The target is Regulator of G-protein signaling 1 from Elapidae.

Target sequence: FGTHCFWYSSYLLEPINYEQREAFREFLKSEFSDENIEFWLACEDYRKTQADCLHSKAEKIYQEFVKLDAKKQVNIDFHVRKSVAKKVQDPTPSSFDEVQRLIYVLMERDSYPRFLKSQHYHNLLNKVQSNCLK

Starting nanobody, numbered sequentially like the target: QVQLQESGGGLVQPGGSLRLSCAASGSIGRILDMGWYRQAPGKQREPVAISNSEGIAKYAEPVKGRFTISRDNAQNKVYLQMNSLKPEDTAVYYCWLLGLGRAPRSWGQGTQVTVSS

All structures and binding effects here come from computed models of the complex, not from measurements.

## P104T

The first substitution, P104T, replaces a proline in the binder's CDR3 loop that only grazes target Arg109 and Asp110. In terms of predicted binding, it is a large step backward from the starting nanobody, which remains the parent sequence. The mutant cannot be placed reliably on the target. With so little direct contact, the proline may matter because its ring restrains the loop backbone.

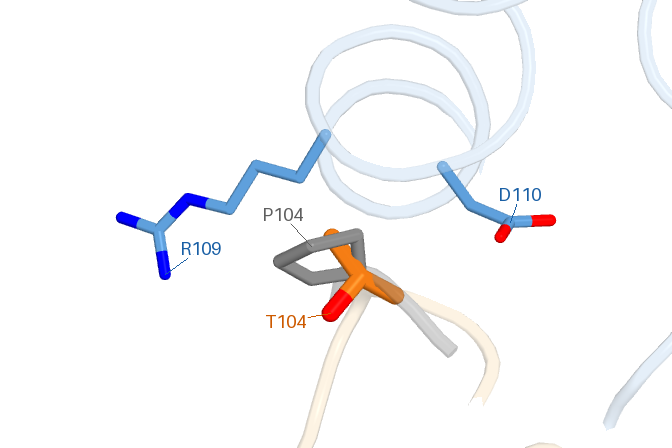
P104T beside target Arg109 and Asp110, with the old side chain in gray, the new one in orange and target residues in blue. Dashes in these pictures mark polar contacts in a single prediction; the text counts only contacts that most of the models share.

## E54A

In CDR2, binder Glu54 rests against target Leu68 and forms a salt bridge with Arg81. Honestly, the E54A mutant looks like a wash in the models, so the parent sequence stays. Alanine loses the bridge and hardly reaches Leu68, while a few contacts shift elsewhere. The salt bridge seems dispensable.

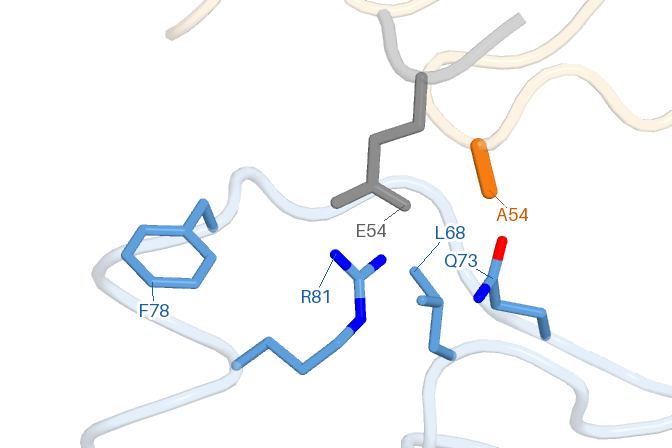
E54A with target Leu68, Gln73, Phe78 and Arg81.

## D33S/N52T/E54S

This mutant changes binder Glu54 along with Asp33 in CDR1 and Asn52 in CDR2, which hydrogen-bond to target Asn75 and Gln73, respectively. When binding is modelled, the result is a gain, and D33S/N52T/E54S becomes the parent sequence.

Binder Ser33 keeps the bond to Asn75, and Ser54 takes over the one to Gln73 as Thr52 makes only light contact. Binder Ser53 now bonds to the backbone of target Ile76, a residue that binder Leu32 also settles against. Small polar side chains may let the loops fit more closely, though no single substitution can be credited.

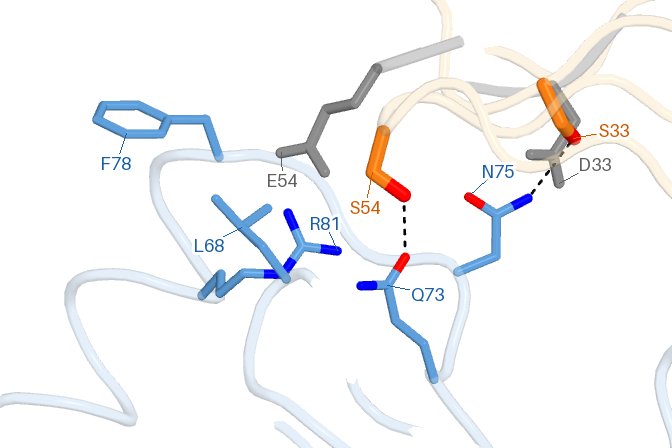
E54S and D33S with target Leu68, Gln73, Asn75 and Arg81.

## R30G/T52D/L100H

In the new parent sequence, Arg30 hydrogen-bonds to target His79, Thr52 skims target Gln73 and Asn75, and Leu100 just reaches target Asp77. The R30G/T52D/L100H mutant is predicted to associate far less readily and is dropped. No dependable binding arrangement emerges. Removing a positive charge and adding a negative one could be unfavorable near the acidic Asp77.

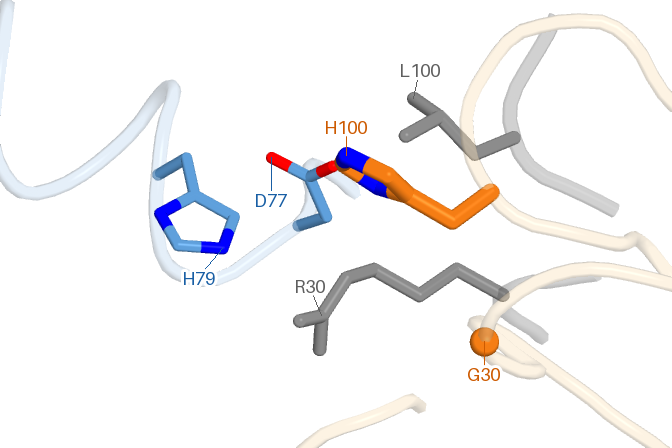
L100H and R30G laid onto the parent's pose, with target Asp77 and His79.

## S33G/I50L/Y59V

Binder Ser33 bonds to target Asn75, while Ile50 presses on target Phe32 and Tyr59 brushes it. The S33G/I50L/Y59V complex is predicted to hold together far less tightly than the parent's. Its geometry is too uncertain to read contacts from. Glycine cannot supply serine's hydroxyl, and leucine branches differently from isoleucine, but any of the substitutions could be responsible.

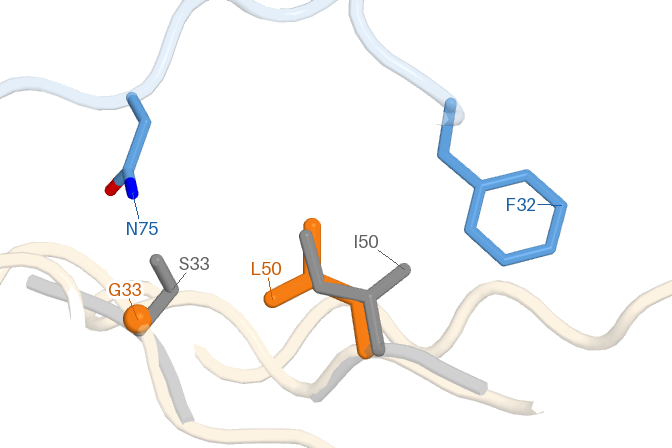
I50L and S33G with target Phe32 and Asn75.

## P104K

P104K returns to the binder proline at the edge of target Arg109 and Asp110. For predicted binding, this is a step backward from the parent sequence. Lysine touches the same pair just as lightly, forming no salt bridge with Asp110, although binder Ala60 gains contact with target Phe32. As with threonine, lost backbone restraint is a plausible cause.

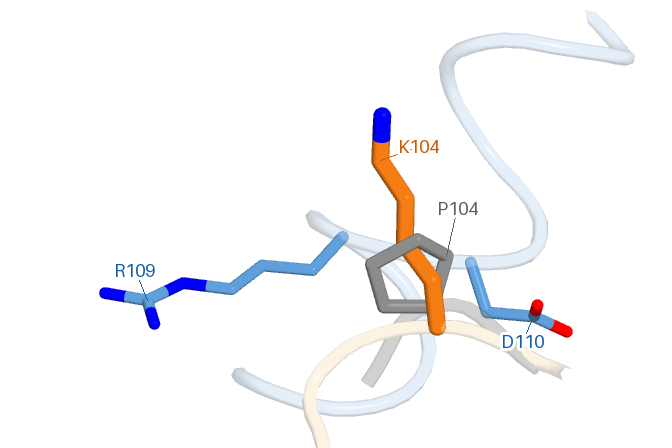
P104K with target Arg109 and Asp110.

## A103L

Next door in CDR3, binder Ala103 sits against target Arg109. The A103L mutant looks like an improvement in the models and becomes the parent sequence. Leucine keeps that contact and extends to Val105 and Leu106 on the same target helix. The likely benefit is burial of a hydrophobic patch that alanine's methyl group is too short to cover.

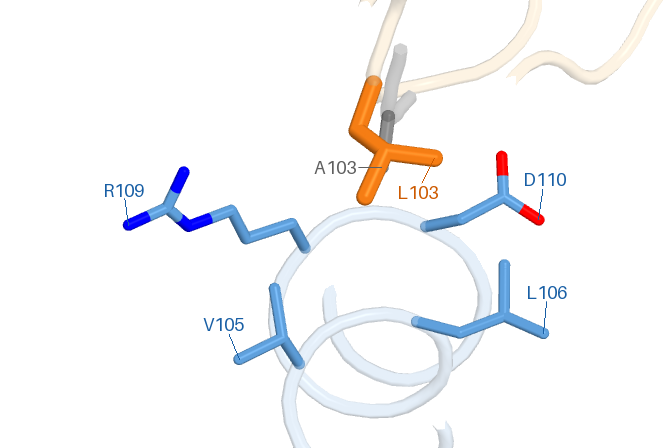
A103L with target Val105, Leu106, Arg109 and Asp110.

## G99Q/G101P/R102E

Binder Gly99, Gly101 and Arg102 lie in CDR3 and make no lasting contact with the target. Computed binding for G99Q/G101P/R102E shows a gain over the parent sequence, and all three substitutions are carried forward.

The new residues make no lasting contact either. Elsewhere, binder Leu32 gains packing with target Leu106, and framework Tyr37 with target Glu31, while binder Lys58 loses its bond to the backbone of target Phe32. The effect appears indirect: replacing flexible glycines may help hold the loop in a useful shape.

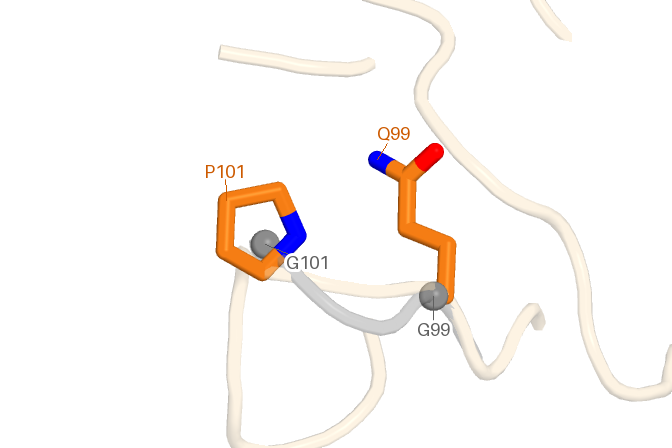
G99Q and G101P, with no target residue close enough to draw.

## I56Y/L100S/R105K

Binder Ile56 lies against target Gln73, and Leu100 now covers target Leu102 and Leu106. Binder Arg105 contacts target Arg114 and holds Asp110 through a salt bridge and a backbone hydrogen bond. The I56Y/L100S/R105K mutant is expected to associate much less readily than the parent sequence.

Tyr56 makes only glancing contact, and Ser100 leaves the hydrophobic patch. Lys105 keeps the salt bridge but loses the hydrogen bond and the packing against Arg114. These losses probably add up.

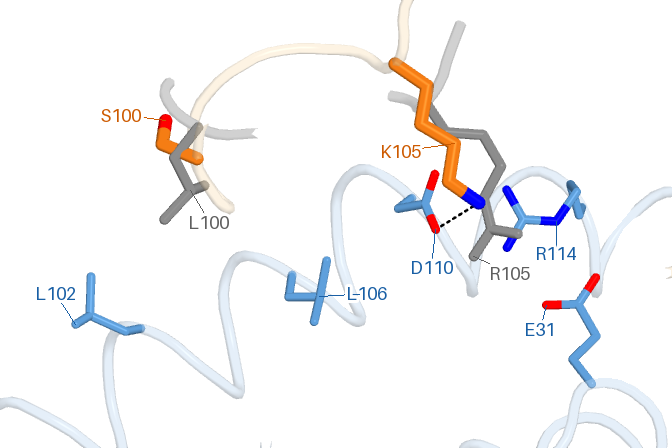
R105K and L100S with target Leu102, Leu106, Asp110 and Arg114.

## L100W

L100W puts a large aromatic ring where binder Leu100 meets target Leu102 and Leu106. The modelled complex is about as tight as the parent's, and leucine stays. Tryptophan keeps target Leu102 and trades Leu106 for Val105, apparently exchanging one hydrophobic contact for another of similar worth.

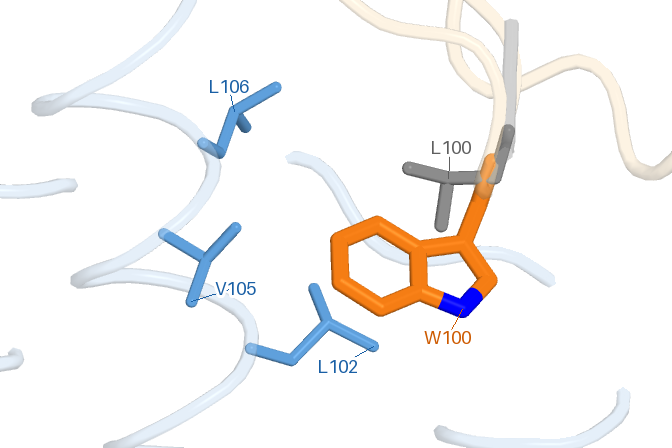
L100W with target Leu102, Val105 and Leu106.

## A57S/E102S/P104G

Binder Ala57 and Glu102 have no consistent target partner, while Pro104 now rests on target Asp110. In terms of predicted binding, A57S/E102S/P104G is a long way behind the parent sequence. Neither serine engages the target, Gly104 scarcely does, and binder Leu32 slips off target Leu106. A looser CDR3 could explain the loss, which comes despite a new salt bridge from binder Arg105 to target Glu31.

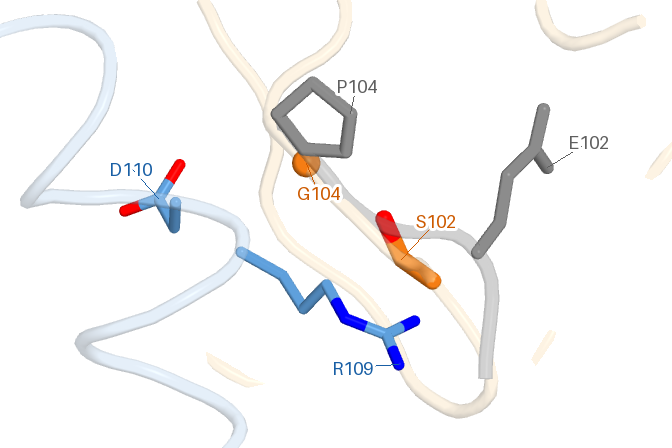
P104G and E102S with target Arg109 and Asp110.

## S33Q/Y59L/L100I

These substitutions alter binder Ser33, bonded to target Asn75; Tyr59, at the fringe of target Phe32; and Leu100, on target Leu102 and Leu106. On balance, S33Q/Y59L/L100I looks like a draw in the predictions and is not kept. Gln33 lies against Asn75 without the hydrogen bond, Leu59 stays peripheral, and Ile100 touches the leucines more lightly. The contacts do not explain why this costs so little.

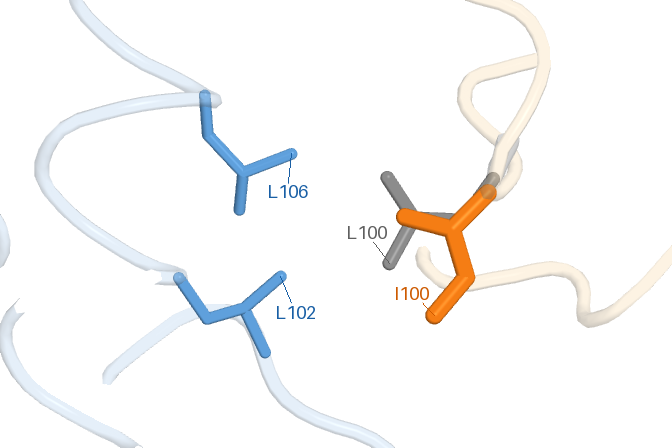
L100I with target Leu102 and Leu106.

## S54T/L98F/L100F

Binder Ser54 bonds to target Gln73, Leu98 leans on target Asp110, and Leu100 covers the target's leucine pair. Modelling S54T/L98F/L100F gives a large loss in binding relative to the parent sequence.

Thr54 keeps its bond and adds target Leu68, Phe98 shifts to target Leu106, and Phe100 holds only target Leu102. Meanwhile, binder Leu32 loses target Ile76 and Leu106, and binder Arg105 loses its packing with target Arg114. The rings may be displacing their neighbors.

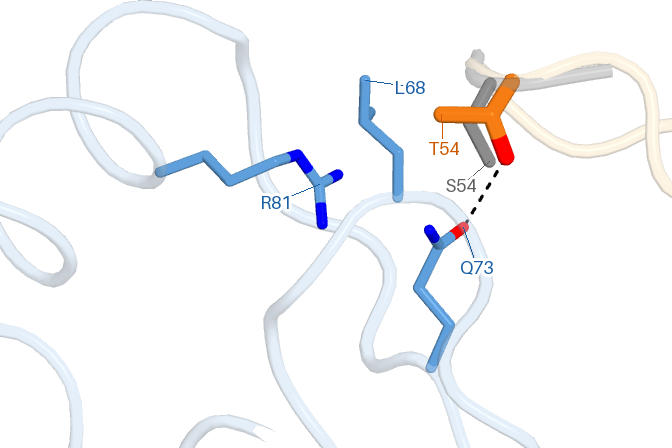
S54T with target Leu68, Gln73 and Arg81.

## P104G

Here P104G appears alone, removing the binder proline that rests on target Asp110. The mutant is predicted to associate less readily than the parent sequence. Glycine makes little contact, and binder Arg105 loses its backbone hydrogen bond to Asp110, which suggests that proline positions its neighbor. The drop is smaller than for A57S/E102S/P104G, so one or both serines probably add to that loss.

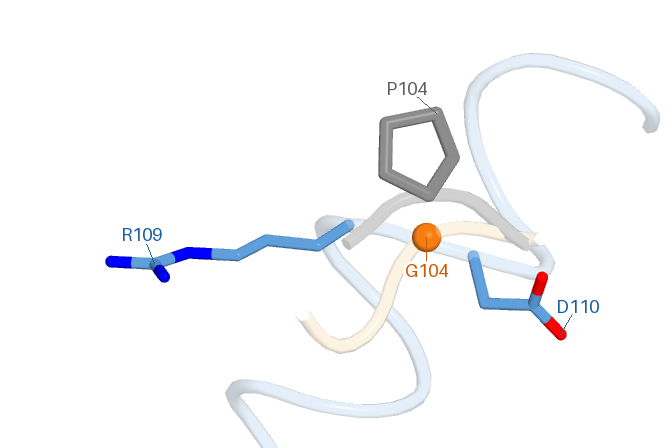
P104G with target Arg109 and Asp110.

## L32V/S54I/I56P

Binder Leu32 spans target Ile76, Asp77 and Leu106, while binder Ser54 and Ile56 both engage target Gln73. The L32V/S54I/I56P complex is computed to be less tight than the parent's. The shorter Val32 reaches only target Asn75 and Ile76, and Pro56 loses touch. Ile54 spreads across target Leu68, Gln73, Phe78 and Arg81 but lacks the hydrogen bond. Its extra packing apparently cannot cover the combined losses.

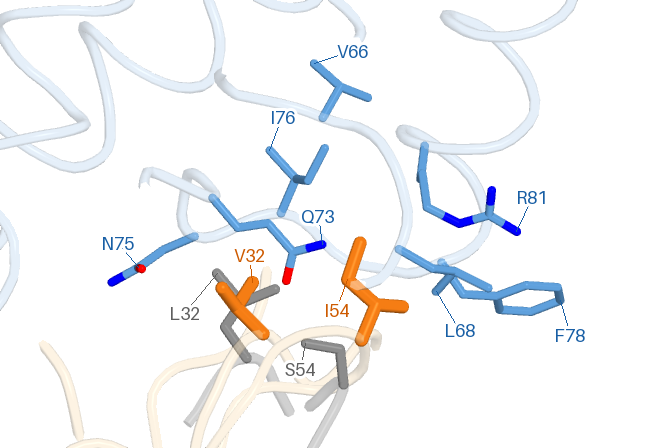
S54I and L32V with target Leu68, Gln73, Asn75, Ile76, Phe78 and Arg81.

## S33Y/S53A/L98Y

Binder Ser33 and Ser53 hydrogen-bond to target Asn75 and the Ile76 backbone, respectively, and binder Leu98 meets target Asp110. For predicted binding, S33Y/S53A/L98Y is a major step back from the parent sequence.

Tyr33 lies on Asn75 and bonds to the backbone of target Gln73, Ala53 disengages, and Tyr98 moves onto target Leu106. As in the mutant carrying L98F, binder Leu32 loses Leu106, hinting that an aromatic at 98 competes for that spot.

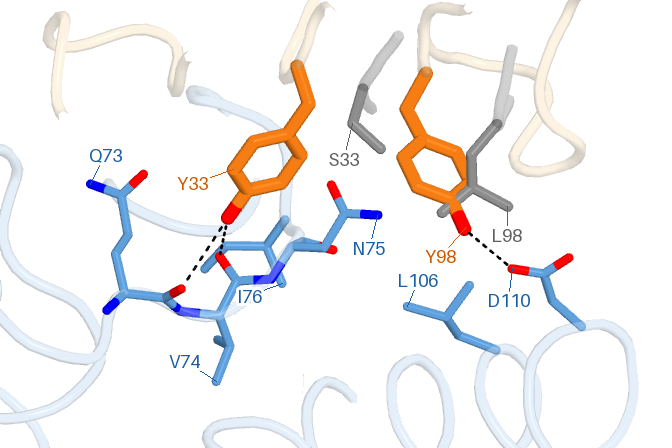
S33Y and L98Y with target Gln73, Asn75, Leu106 and Asp110.

## S54Y/K58Y/L100R

Binder Lys58 lies along target Phe32 and pairs with Glu35. It changes together with binder Ser54, the partner of target Gln73, and Leu100 on the hydrophobic patch. Frankly, S54Y/K58Y/L100R looks like a severe setback in the models, and the parent sequence stands. No trustworthy complex emerges, so the cause is uncertain, but a lost salt bridge and a charge facing leucines are both candidates.

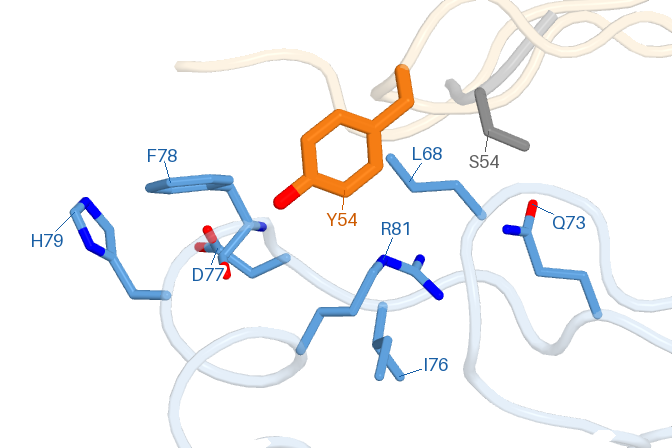
S54Y with target Leu68, Gln73, Phe78 and Arg81 among the surrounding residues.

## What this target wants

The best design combines D33S/N52T/E54S, A103L and G99Q/G101P/R102E. It is predicted to bind far better than the starting nanobody, with a confidently modelled interface.

Final sequence: QVQLQESGGGLVQPGGSLRLSCAASGSIGRILSMGWYRQAPGKQREPVAISTSSGIAKYAEPVKGRFTISRDNAQNKVYLQMNSLKPEDTAVYYCWLLQLPELPRSWGQGTQVTVSS

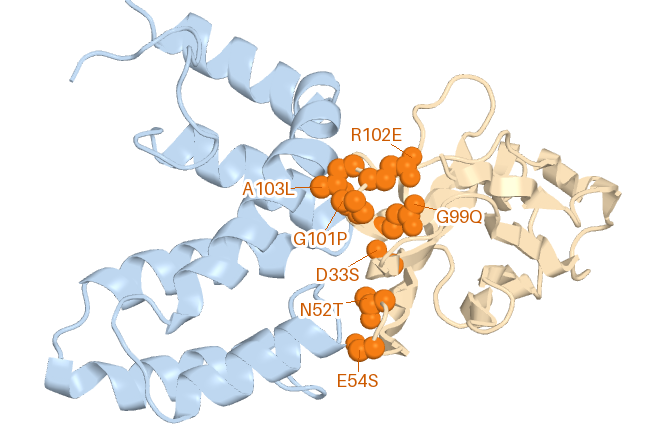
The final complex, with the target in pale blue, the binder in pale orange and side chains that differ from the start as orange spheres.

The predictions favor hydrophobic cover for target Leu102, Val105 and Leu106. Binder Leu103 is the clearest case, as the only gain traced to a single substitution. Binder position 100 accepts leucine or tryptophan, and binder Leu32 links this patch to target Ile76 and Asp77.

Along the target loop from Gln73 to Ile76, the models favor small hydrogen-bonding side chains, with serines at binder positions 33, 53 and 54, although glutamine at 33 is tolerated in one combination. Binder Tyr37, Pro47 and Ile50 cover target Glu31 and Phe32. Binder Arg30, Lys58 and Arg105 supply positive partners for target Asp77, Glu35 and Asp110, respectively, though none is tested alone.

The predictions also seem to favor a restrained CDR3, so keep binder Pro104, where every replacement tried lowers computed binding. Aromatics at binder position 98 and polar or charged residues at 100 look worth avoiding too, with the caveat that they appear only alongside other substitutions.